# Substitutions in a minibinder against a HEPN domain-containing protein

Target, a HEPN domain-containing protein from Candidatus Woesearchaeota (possibly a single domain of it): MKLKELFEKRLLRKIPKDLDKSKKSLEISKKYLNDCKKLIIIPGFNLVILSAYTSMFHAARALLYKDGIQEKSHYAVFVYLKDKYANDIGNELLFEFNNAREQRHDGLYGLESEFNEDDAKHIVNIAESFYKKINEILK

Starting minibinder, 72 residues: SSESKLLNDEEFIDLLIKYAKEIQEKYGLSDDELTEVVFRVKEARYNNDDYPFSEGDLIELMERFAREVQNQ

In silico complex, binder last:
């Protein structure tokens, strides 16, 4: 689905730009990212994966608030970033962001019964890189 | 003394992890239900700058969300 279609279907909406909410969203992203280092010791790893993805989502929302965009779906956030920020964030990190969205869905609803430690470490590394890229953009 | 000390973020997450196992056992929560309780507590803390948590507040909130999740 293309960016234009997401606006037509109201999955993205234009709102006033809000730099204060942008800054707050990035701060929340950092808190979720910092939690991952402690949550990784909990067996099952669902909490780490959820926290890592939630960090990435709030970092992405920081960009949306800066641009005056409100999302109505997590997928629409991915498409928006791919269209507007591919050169700044990079296609590999954006692919991993979308993959993390799917893993969060599977873990939250019990569709993925087992995450191993390597899965958790991978998504935490992705979340850290994603946060750093967006923090650089928002400086 | 029983002073209600407000938790910083480091203390908050440490205590949340410590009590997560205890709450799961007390209420018989599945792993998914525990994940939901923990997430709601973090959202309440991180999205509300004006609501500081003591350790007692944390425990009360975890137990409240545990009961709510079980009733869904």
């Amino acid at each position: 689905m293309k960016l234009k279609e997401l606006f037509e279907k109201r999955l993205l909406r234009k709102i006033p730009k809000d730099l204060d909410k942008s800054k707050k969203s990035l701060e929340i992203s950092k808190k979720y990212l910092n939690d991952c280092k402690k949550l990784i010791i909990i067996p099952g790893f669902n909490l780490v994966i959820l926290s890592a993805y939630t960090s990435m989502f709030h970092a992405a929302r920081a960009l949306l608030y800066k641009d005056g965009i409100q999302e109505k779906s997590h997928y629409a956030v991915f498409v928006y970033l791919k269209d507007k920020y591919a050169n700044d964030i990079g296609n590999e990190l954006l692919f991993e962001f979308n993959n993390a969205r799917e893993q969060r869905h599977d873990g939250l609803y019990g569709l993925e019964s087992e995450f191993n430690e390597d899965d958790a470490k991978h998504i935490v590394n992705i979340a850290e890189s994603f946060y750093k890229k967006i923090n650089e953009i928002l400086k | 003394s029983s002073e209600s000390k407000l938790l910083n973020d480091e203390e908050f997450i440490d205590l949340l992890i410590k009590y997560a196992k205890e709450i799961q056992e007390k209420y018989g929560l599945s792993d998914d239900e525990l994940t939901e309780v923990v997430f709601r507590v973090k959202e309440a803390r991180y999205n509300n700058d004006d609501y500081p948590f003591s350790e007692g507040d944390l425990i009360e909130l975890m137990e409240r969300f545990a009961r709510e999740v079980q009733n869904q």

The target site was largely helical, combining hydrophobic and aromatic residues (I28, Y32, L39, L47, L50), charged ones (K31, D35, K38) and polar ones (N46, S51, T54, H58). A loop contributed I41, I42, P43 and G44. All structures and outcomes were computed, so the effects on binding, however plausible, remain predictions.

The starting design, the first lead, could not be placed on the target with confidence. Substitutions always refer to the binder.

## 1. E10Y + I13D + K42E

E10Y + I13D in helix 1, with K42E in helix 2, scored below the starting design. The variant exchanged one acid for an aromatic ring and added two acids elsewhere. Neither design had a reliable pose, so contacts could not explain the difference.

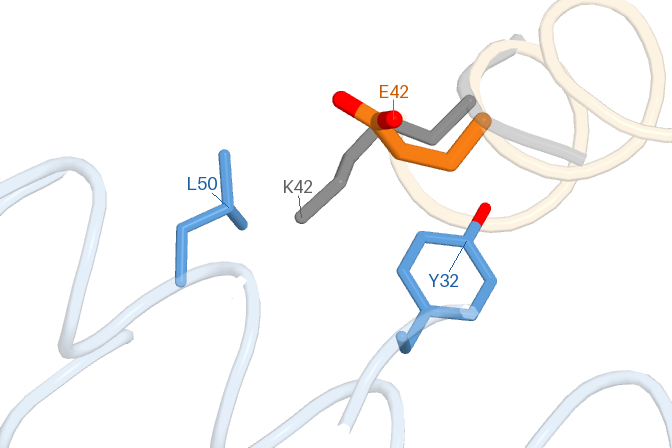
K42E near target Y32 and L50, with the old binder laid onto the new pose, the old side chain gray, the new one orange and target residues blue. Throughout, dashed lines are the polar contacts of just the one model drawn; a bond that most other predictions lack is treated as absent in the text.

## 2. D9F + I13H + N47V

The combination D9F + I13H + N47V also scored below the start. It made positions 9 (helix 1) and 47 (helix 2) hydrophobic and position 13 more polar, and the binder's placement stayed uncertain.

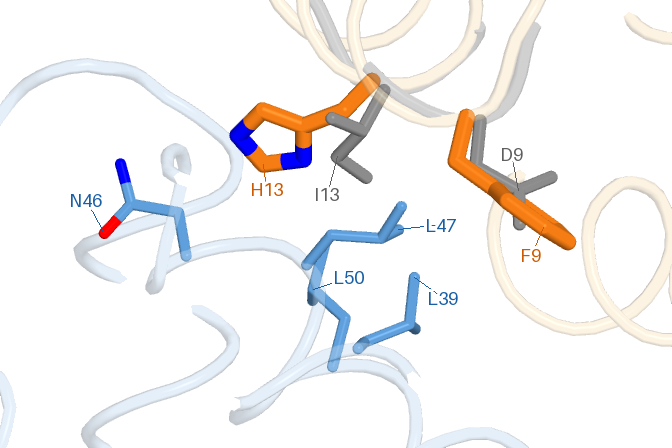
I13H and D9F with target L39, N46, L47 and L50, the old binder overlaid on the new pose.

## 3. I17L + F39L

With I17L in helix 1 and F39L in helix 2, the design scored below the current lead. Both positions stayed hydrophobic, one changing its branching and the other losing its ring. No dependable interface emerged.

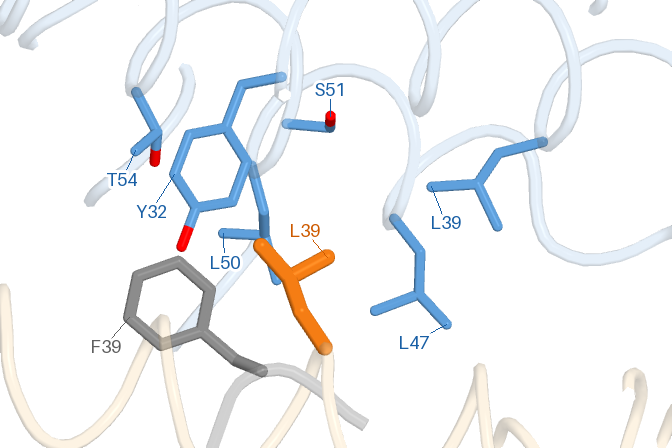
F39L with target Y32, L39, L47, L50, S51 and T54.

## 4. E10L + D32T + E43R

E10L + D32T + E43R scored below the current lead. Replacing three acids across helices 1 and 2 made the binder less negative but left its position on the target unresolved.

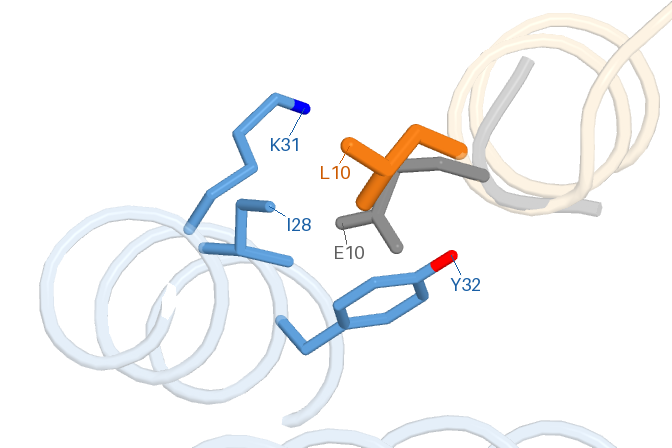
E10L with target I28, K31 and Y32, the old binder overlaid on the new pose.

## 5. E10Q + I13K

The helix 1 pair E10Q + I13K scored below the current lead. It neutralized an acid and put a positive charge in place of a hydrophobic side chain, again with no trustworthy contacts to interpret.

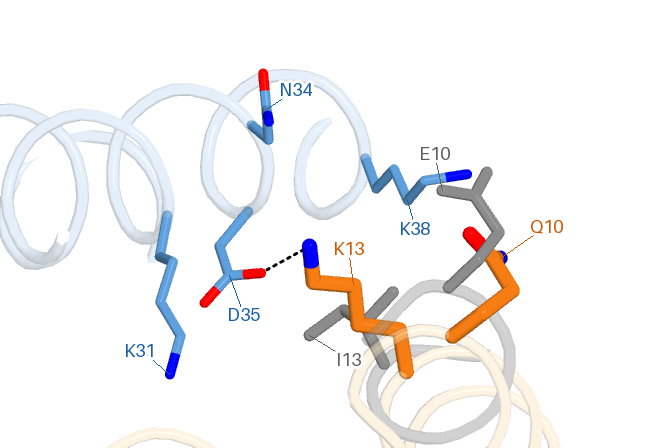
I13K and E10Q with target K31, N34, D35 and K38.

## 6. E10V + E36K + F39A

The variant carrying E10V + E36K + F39A scored below the starting design, which remained the lead. It removed a charge from helix 1, while in helix 2 it reversed a charge and cut a ring back to a methyl group. The pose was still undetermined.

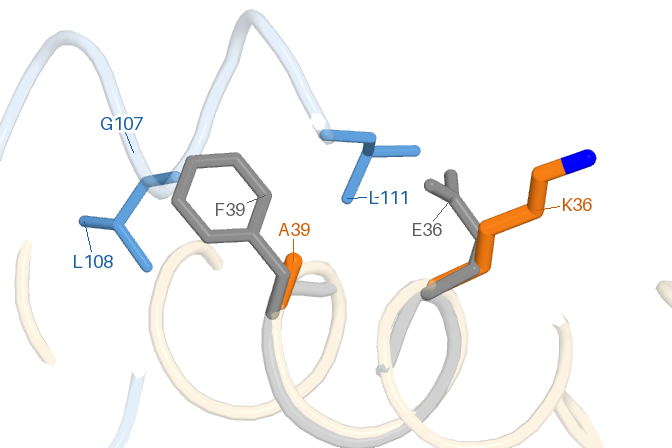
F39A and E36K with target G107, L108 and L111, the old binder overlaid on the new pose.

## 7. E36S + K42M

E36S + K42M, both in helix 2, scored far above the start and became the current lead. The binder now adopted a defined pose, with M42 resting against target Y32, D35 and L39, while S36 made no lasting contact. Methionine is long and flexible like lysine but uncharged, which probably suited a partly buried position between a ring and a leucine. The two substitutions were not tested separately.

In this pose, binder F39 and Y46 also lay against target Y32. On helix 1, I13 and I17 met the region around target L39, and E10 and D14 formed salt bridges with target K38.

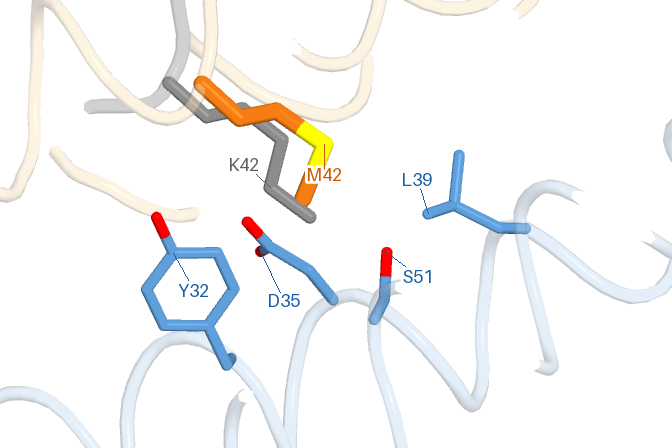
K42M with target Y32, D35, L39 and S51.

## 8. E43I + Y46R

The helix 2 substitutions E43I + Y46R scored far below the current lead, and the defined pose was lost. E43 had only grazed target Y32, whereas Y46 had packed against target K31, Y32 and D35 and hydrogen-bonded to D35. Arginine could in principle pair with that aspartate, but it lacks the aromatic ring and would bring positive charge close to K31. Either substitution may have been responsible.

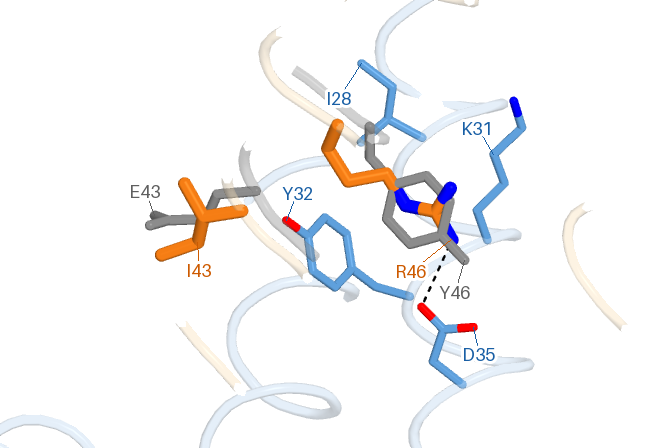
Y46R and E43I with target I28, K31, Y32 and D35.

## 9. D32K + M42A

Combining D32K + M42A in helix 2 gave a design that scored far below the current lead and had no reliable placement. Alanine is too short to fill the space M42 had occupied against target Y32, D35 and L39, a likely source of the loss. The charge reversal at D32, which had lightly touched target N46 and G110, could also have contributed.

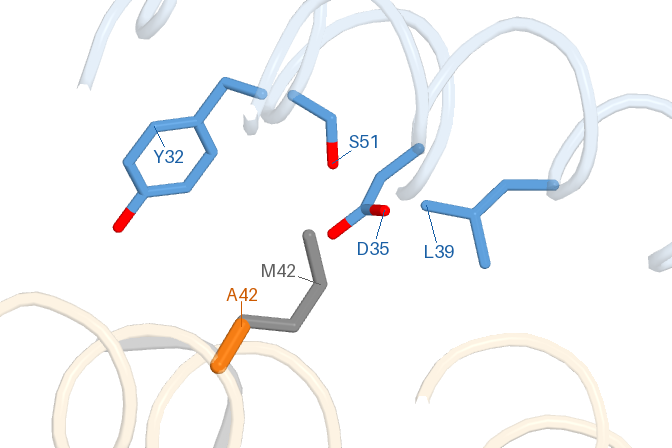
M42A with target Y32, D35, L39 and S51, the variant overlaid on the earlier pose.

## 10. D14Q + I17T + M42L

D14Q + I17T + M42L scored below the current lead, though a pose survived. In helix 1, neutral Q14 lost the salt bridge to target K38, and the smaller T17 kept target I41 and I42 but no longer reached K38 or L39. In helix 2, L42 retained only target Y32, suggesting that branched leucine fitted less well than methionine.

Binder E10 also lost its bridge to target K38, and D9 its packing on target K31. New contacts from binder A20 and L34 to target I42 evidently did not compensate.

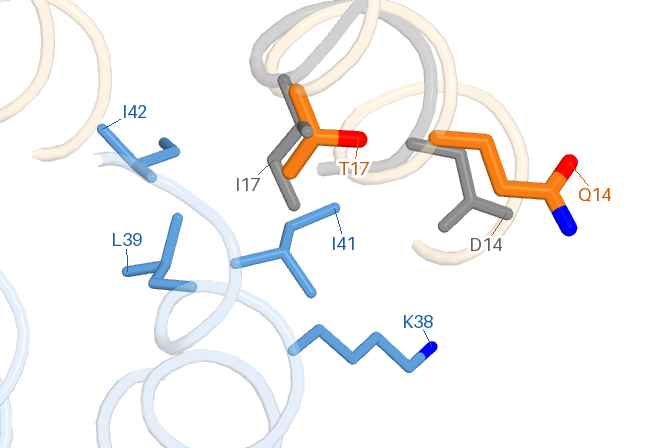
I17T and D14Q with target K38, L39, I41 and I42.

## 11. D14N + D32S + F39L

With D14N + D32S + F39L, the design scored far below the current lead and its pose became uncertain. F39 in helix 2 had sat against target Y32, L47, L50 and T54, a broad, mostly hydrophobic patch that leucine may cover less fully. N14 also lacked the charge for the salt bridge to target K38, and S32 changed a peripheral contact, so the cause was not isolated.

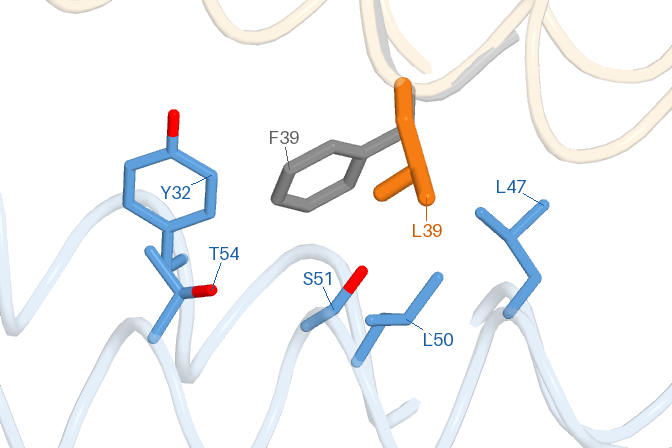
F39L with target Y32, L47, L50, S51 and T54, the variant overlaid on the earlier pose.

## 12. F39Y + M42W

F39Y + M42W scored far below the current lead, leaving no credible pose. These helix 2 positions lie one turn apart, and both had packed on target Y32. Tyrosine added a hydroxyl at a position facing target L47 and L50, and tryptophan may have been too bulky for the space beside target D35 and L39.

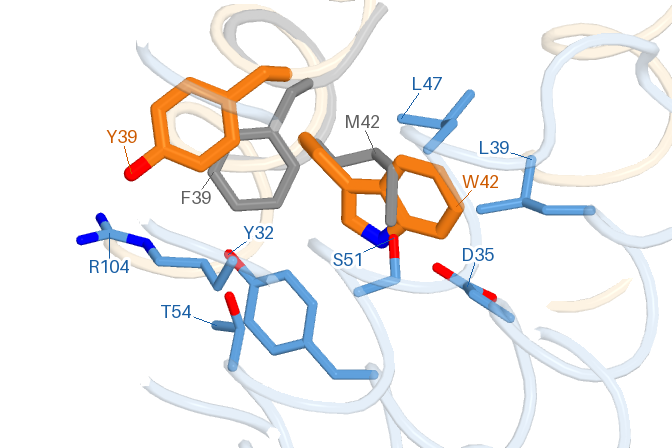
F39Y and M42W with target Y32, D35, L39, L47, S51, T54 and R104, the variant overlaid on the earlier pose.

## 13. F39Y + M42H

The related pair F39Y + M42H likewise scored far below the current lead and lost the pose. Histidine is much smaller than tryptophan, so bulk at position 42 was unlikely to explain both rounds. The shared tyrosine may have been unsuited to the target's leucines, or neither rigid ring could reproduce the packing of M42.

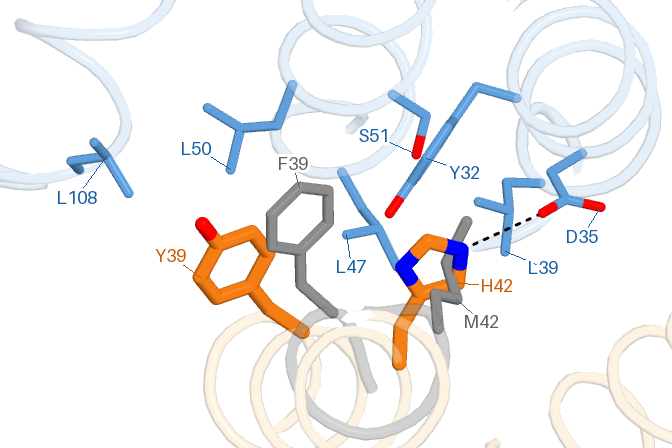
F39Y and M42H with target Y32, D35, L39, L47, L50, S51 and L108.

## 14. I17V + E43I

I17V in helix 1 with E43I in helix 2 scored far below the current lead, without a dependable pose. Valine shortened a side chain that had contacted target K38, L39, I41 and I42. E43I had now appeared in two variants that lost the pose, although the slight contact of E43 with target Y32 offered little explanation.

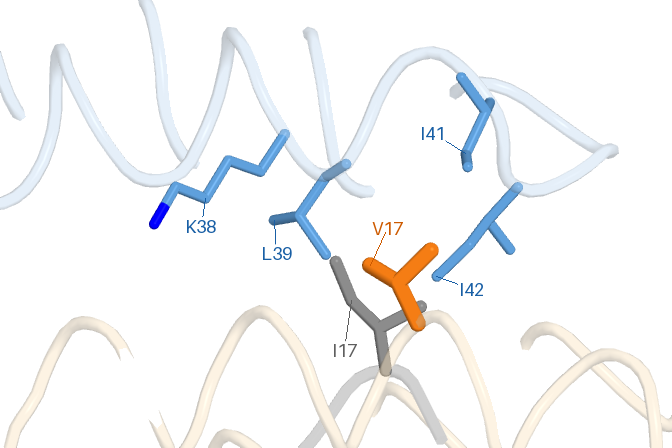
I17V with target K38, L39, I41 and I42.

## 15. I13F + F39M

The design with I13F + F39M scored far below the current lead and could not be placed confidently. I13 in helix 1 had fitted against target D35, K38 and L39, where a phenyl ring may have been too large. Methionine at 39 preserved hydrophobicity but not the flat ring that had met target Y32, L47, L50 and T54.

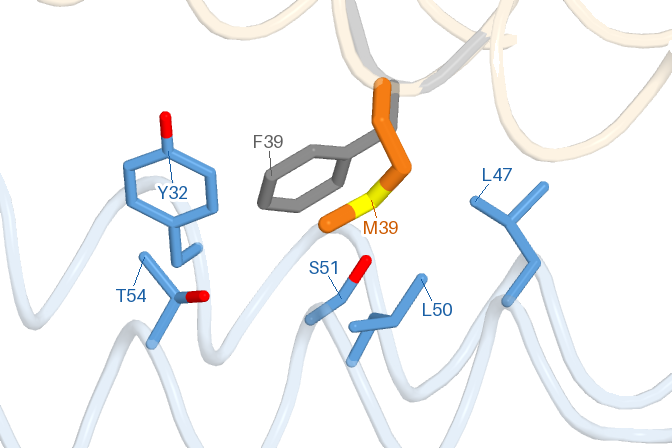
F39M with target Y32, L47, L50, S51 and T54, the variant overlaid on the earlier pose.

## 16. I13V + S36E + D49P

I13V + S36E + D49P scored below the current lead while retaining a pose. The shorter V13 still touched target D35 and K38 but lost L39. In a binder loop, P49 gave up the packing and salt bridge that D49 had made with target K24. The restored E36, like serine, had no persistent contact. Because the pose survived this reversal, K42M was probably the more important substitution in round 7.

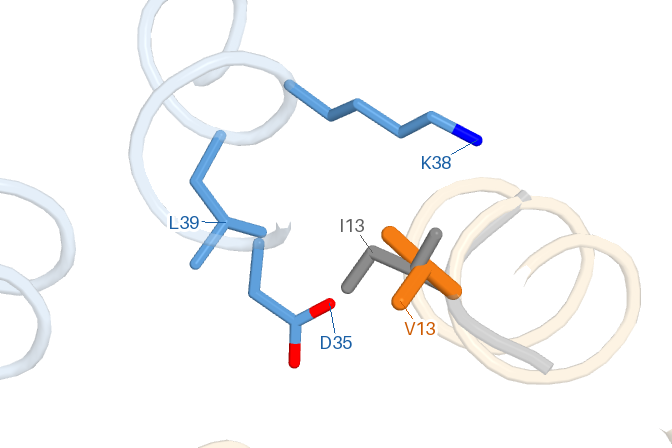
I13V with target D35, K38 and L39.

## 17. V38M + N47H + D49P

The substitutions V38M + N47H + D49P scored above the current lead and were carried forward. In helix 2, the longer M38 kept the contact with target L47 and extended to target I42. N47 had only brushed target I28, Y32 and H58, whereas H47 packed against I28 and H58 and hydrogen-bonded to Y32. Its polar ring plausibly suited a spot offering both packing and a hydrogen-bond partner. P49 again lost target K24, so that salt bridge appeared dispensable here, though no substitution could be credited alone.

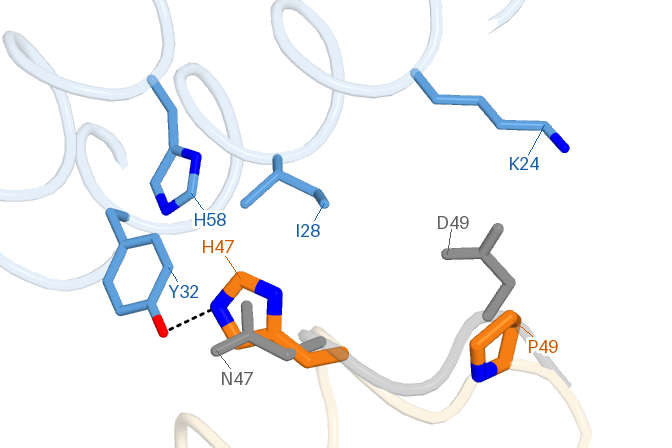
N47H and D49P with target K24, I28, Y32 and H58.

## 18. L6P + I17V + E55G

L6P + I17V + E55G scored above the current lead and replaced it. Positions 6, in a loop, and 55, in helix 3, had no stable target contact before or after. V17 kept target I41 but lost K38 and L39, while binder D31 gained packing on target P43. These changes did not clearly explain the improvement. The tolerance of valine pointed toward E43I as the problem in round 14, although the surrounding sequence differed.

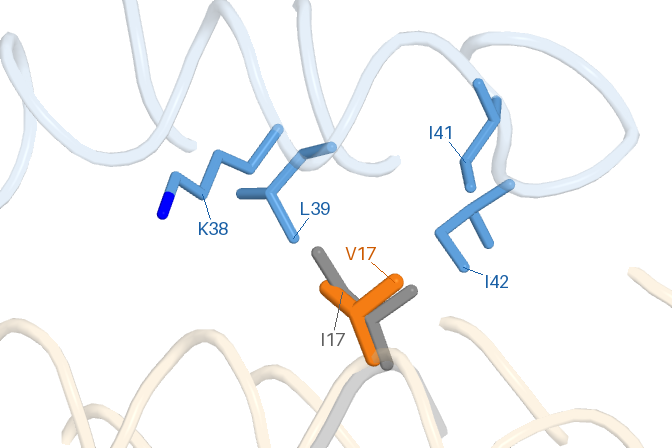
I17V with target K38, L39, I41 and I42.

## Final design and interface requirements

The round 18 design was the best overall and scored far above the start, with a confidently predicted interface. It carried L6P + I17V + E36S + V38M + K42M + N47H + D49P + E55G.

Final sequence: SSESKPLNDEEFIDLLVKYAKEIQEKYGLSDDELTSVMFRVMEARYHNPDYPFSGGDLIELMERFAREVQNQ

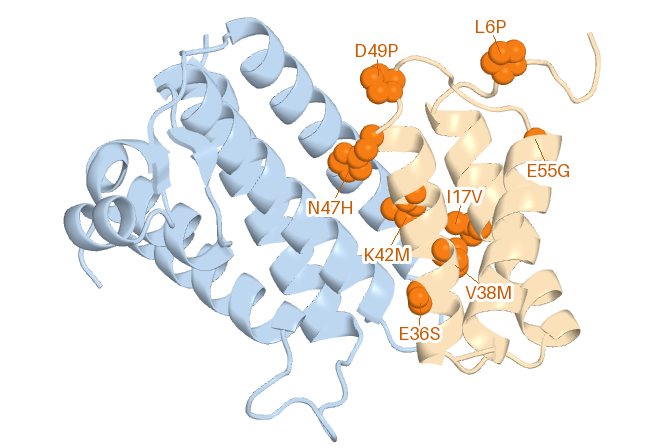
The final complex, with the target pale blue, the binder pale orange and side chains that differ from the start shown as orange spheres.

The predictions favored a binder whose helix 2 surrounded target Y32. This meant phenylalanine at 39, reaching target L47, L50 and T54, and flexible, uncharged methionine at 42, reaching target D35 and L39. Tyrosine at 46 and histidine at 47 combined ring packing with hydrogen bonds to target D35 and Y32, respectively. Earlier in the helix, M38 covered target I42 and L47, T35 packed on target N46 and L47, D32 hydrogen-bonded to target N46, and D31 met target P43.

On helix 1, the predictions favored acids opposite the target's lysines, with D9 paired to K31 and both E10 and D14 to K38. They also favored medium-sized aliphatic side chains: isoleucine at 13 against target D35, K38 and L39, and isoleucine or valine at 17 against target I41.

The predictions argued against replacing F39, putting charged, short, branched or aromatic residues at 42, neutralizing D14, resizing I13, or introducing E43I or Y46R. Every substitution was tested alongside others, so these preferences remain inferences about individual positions.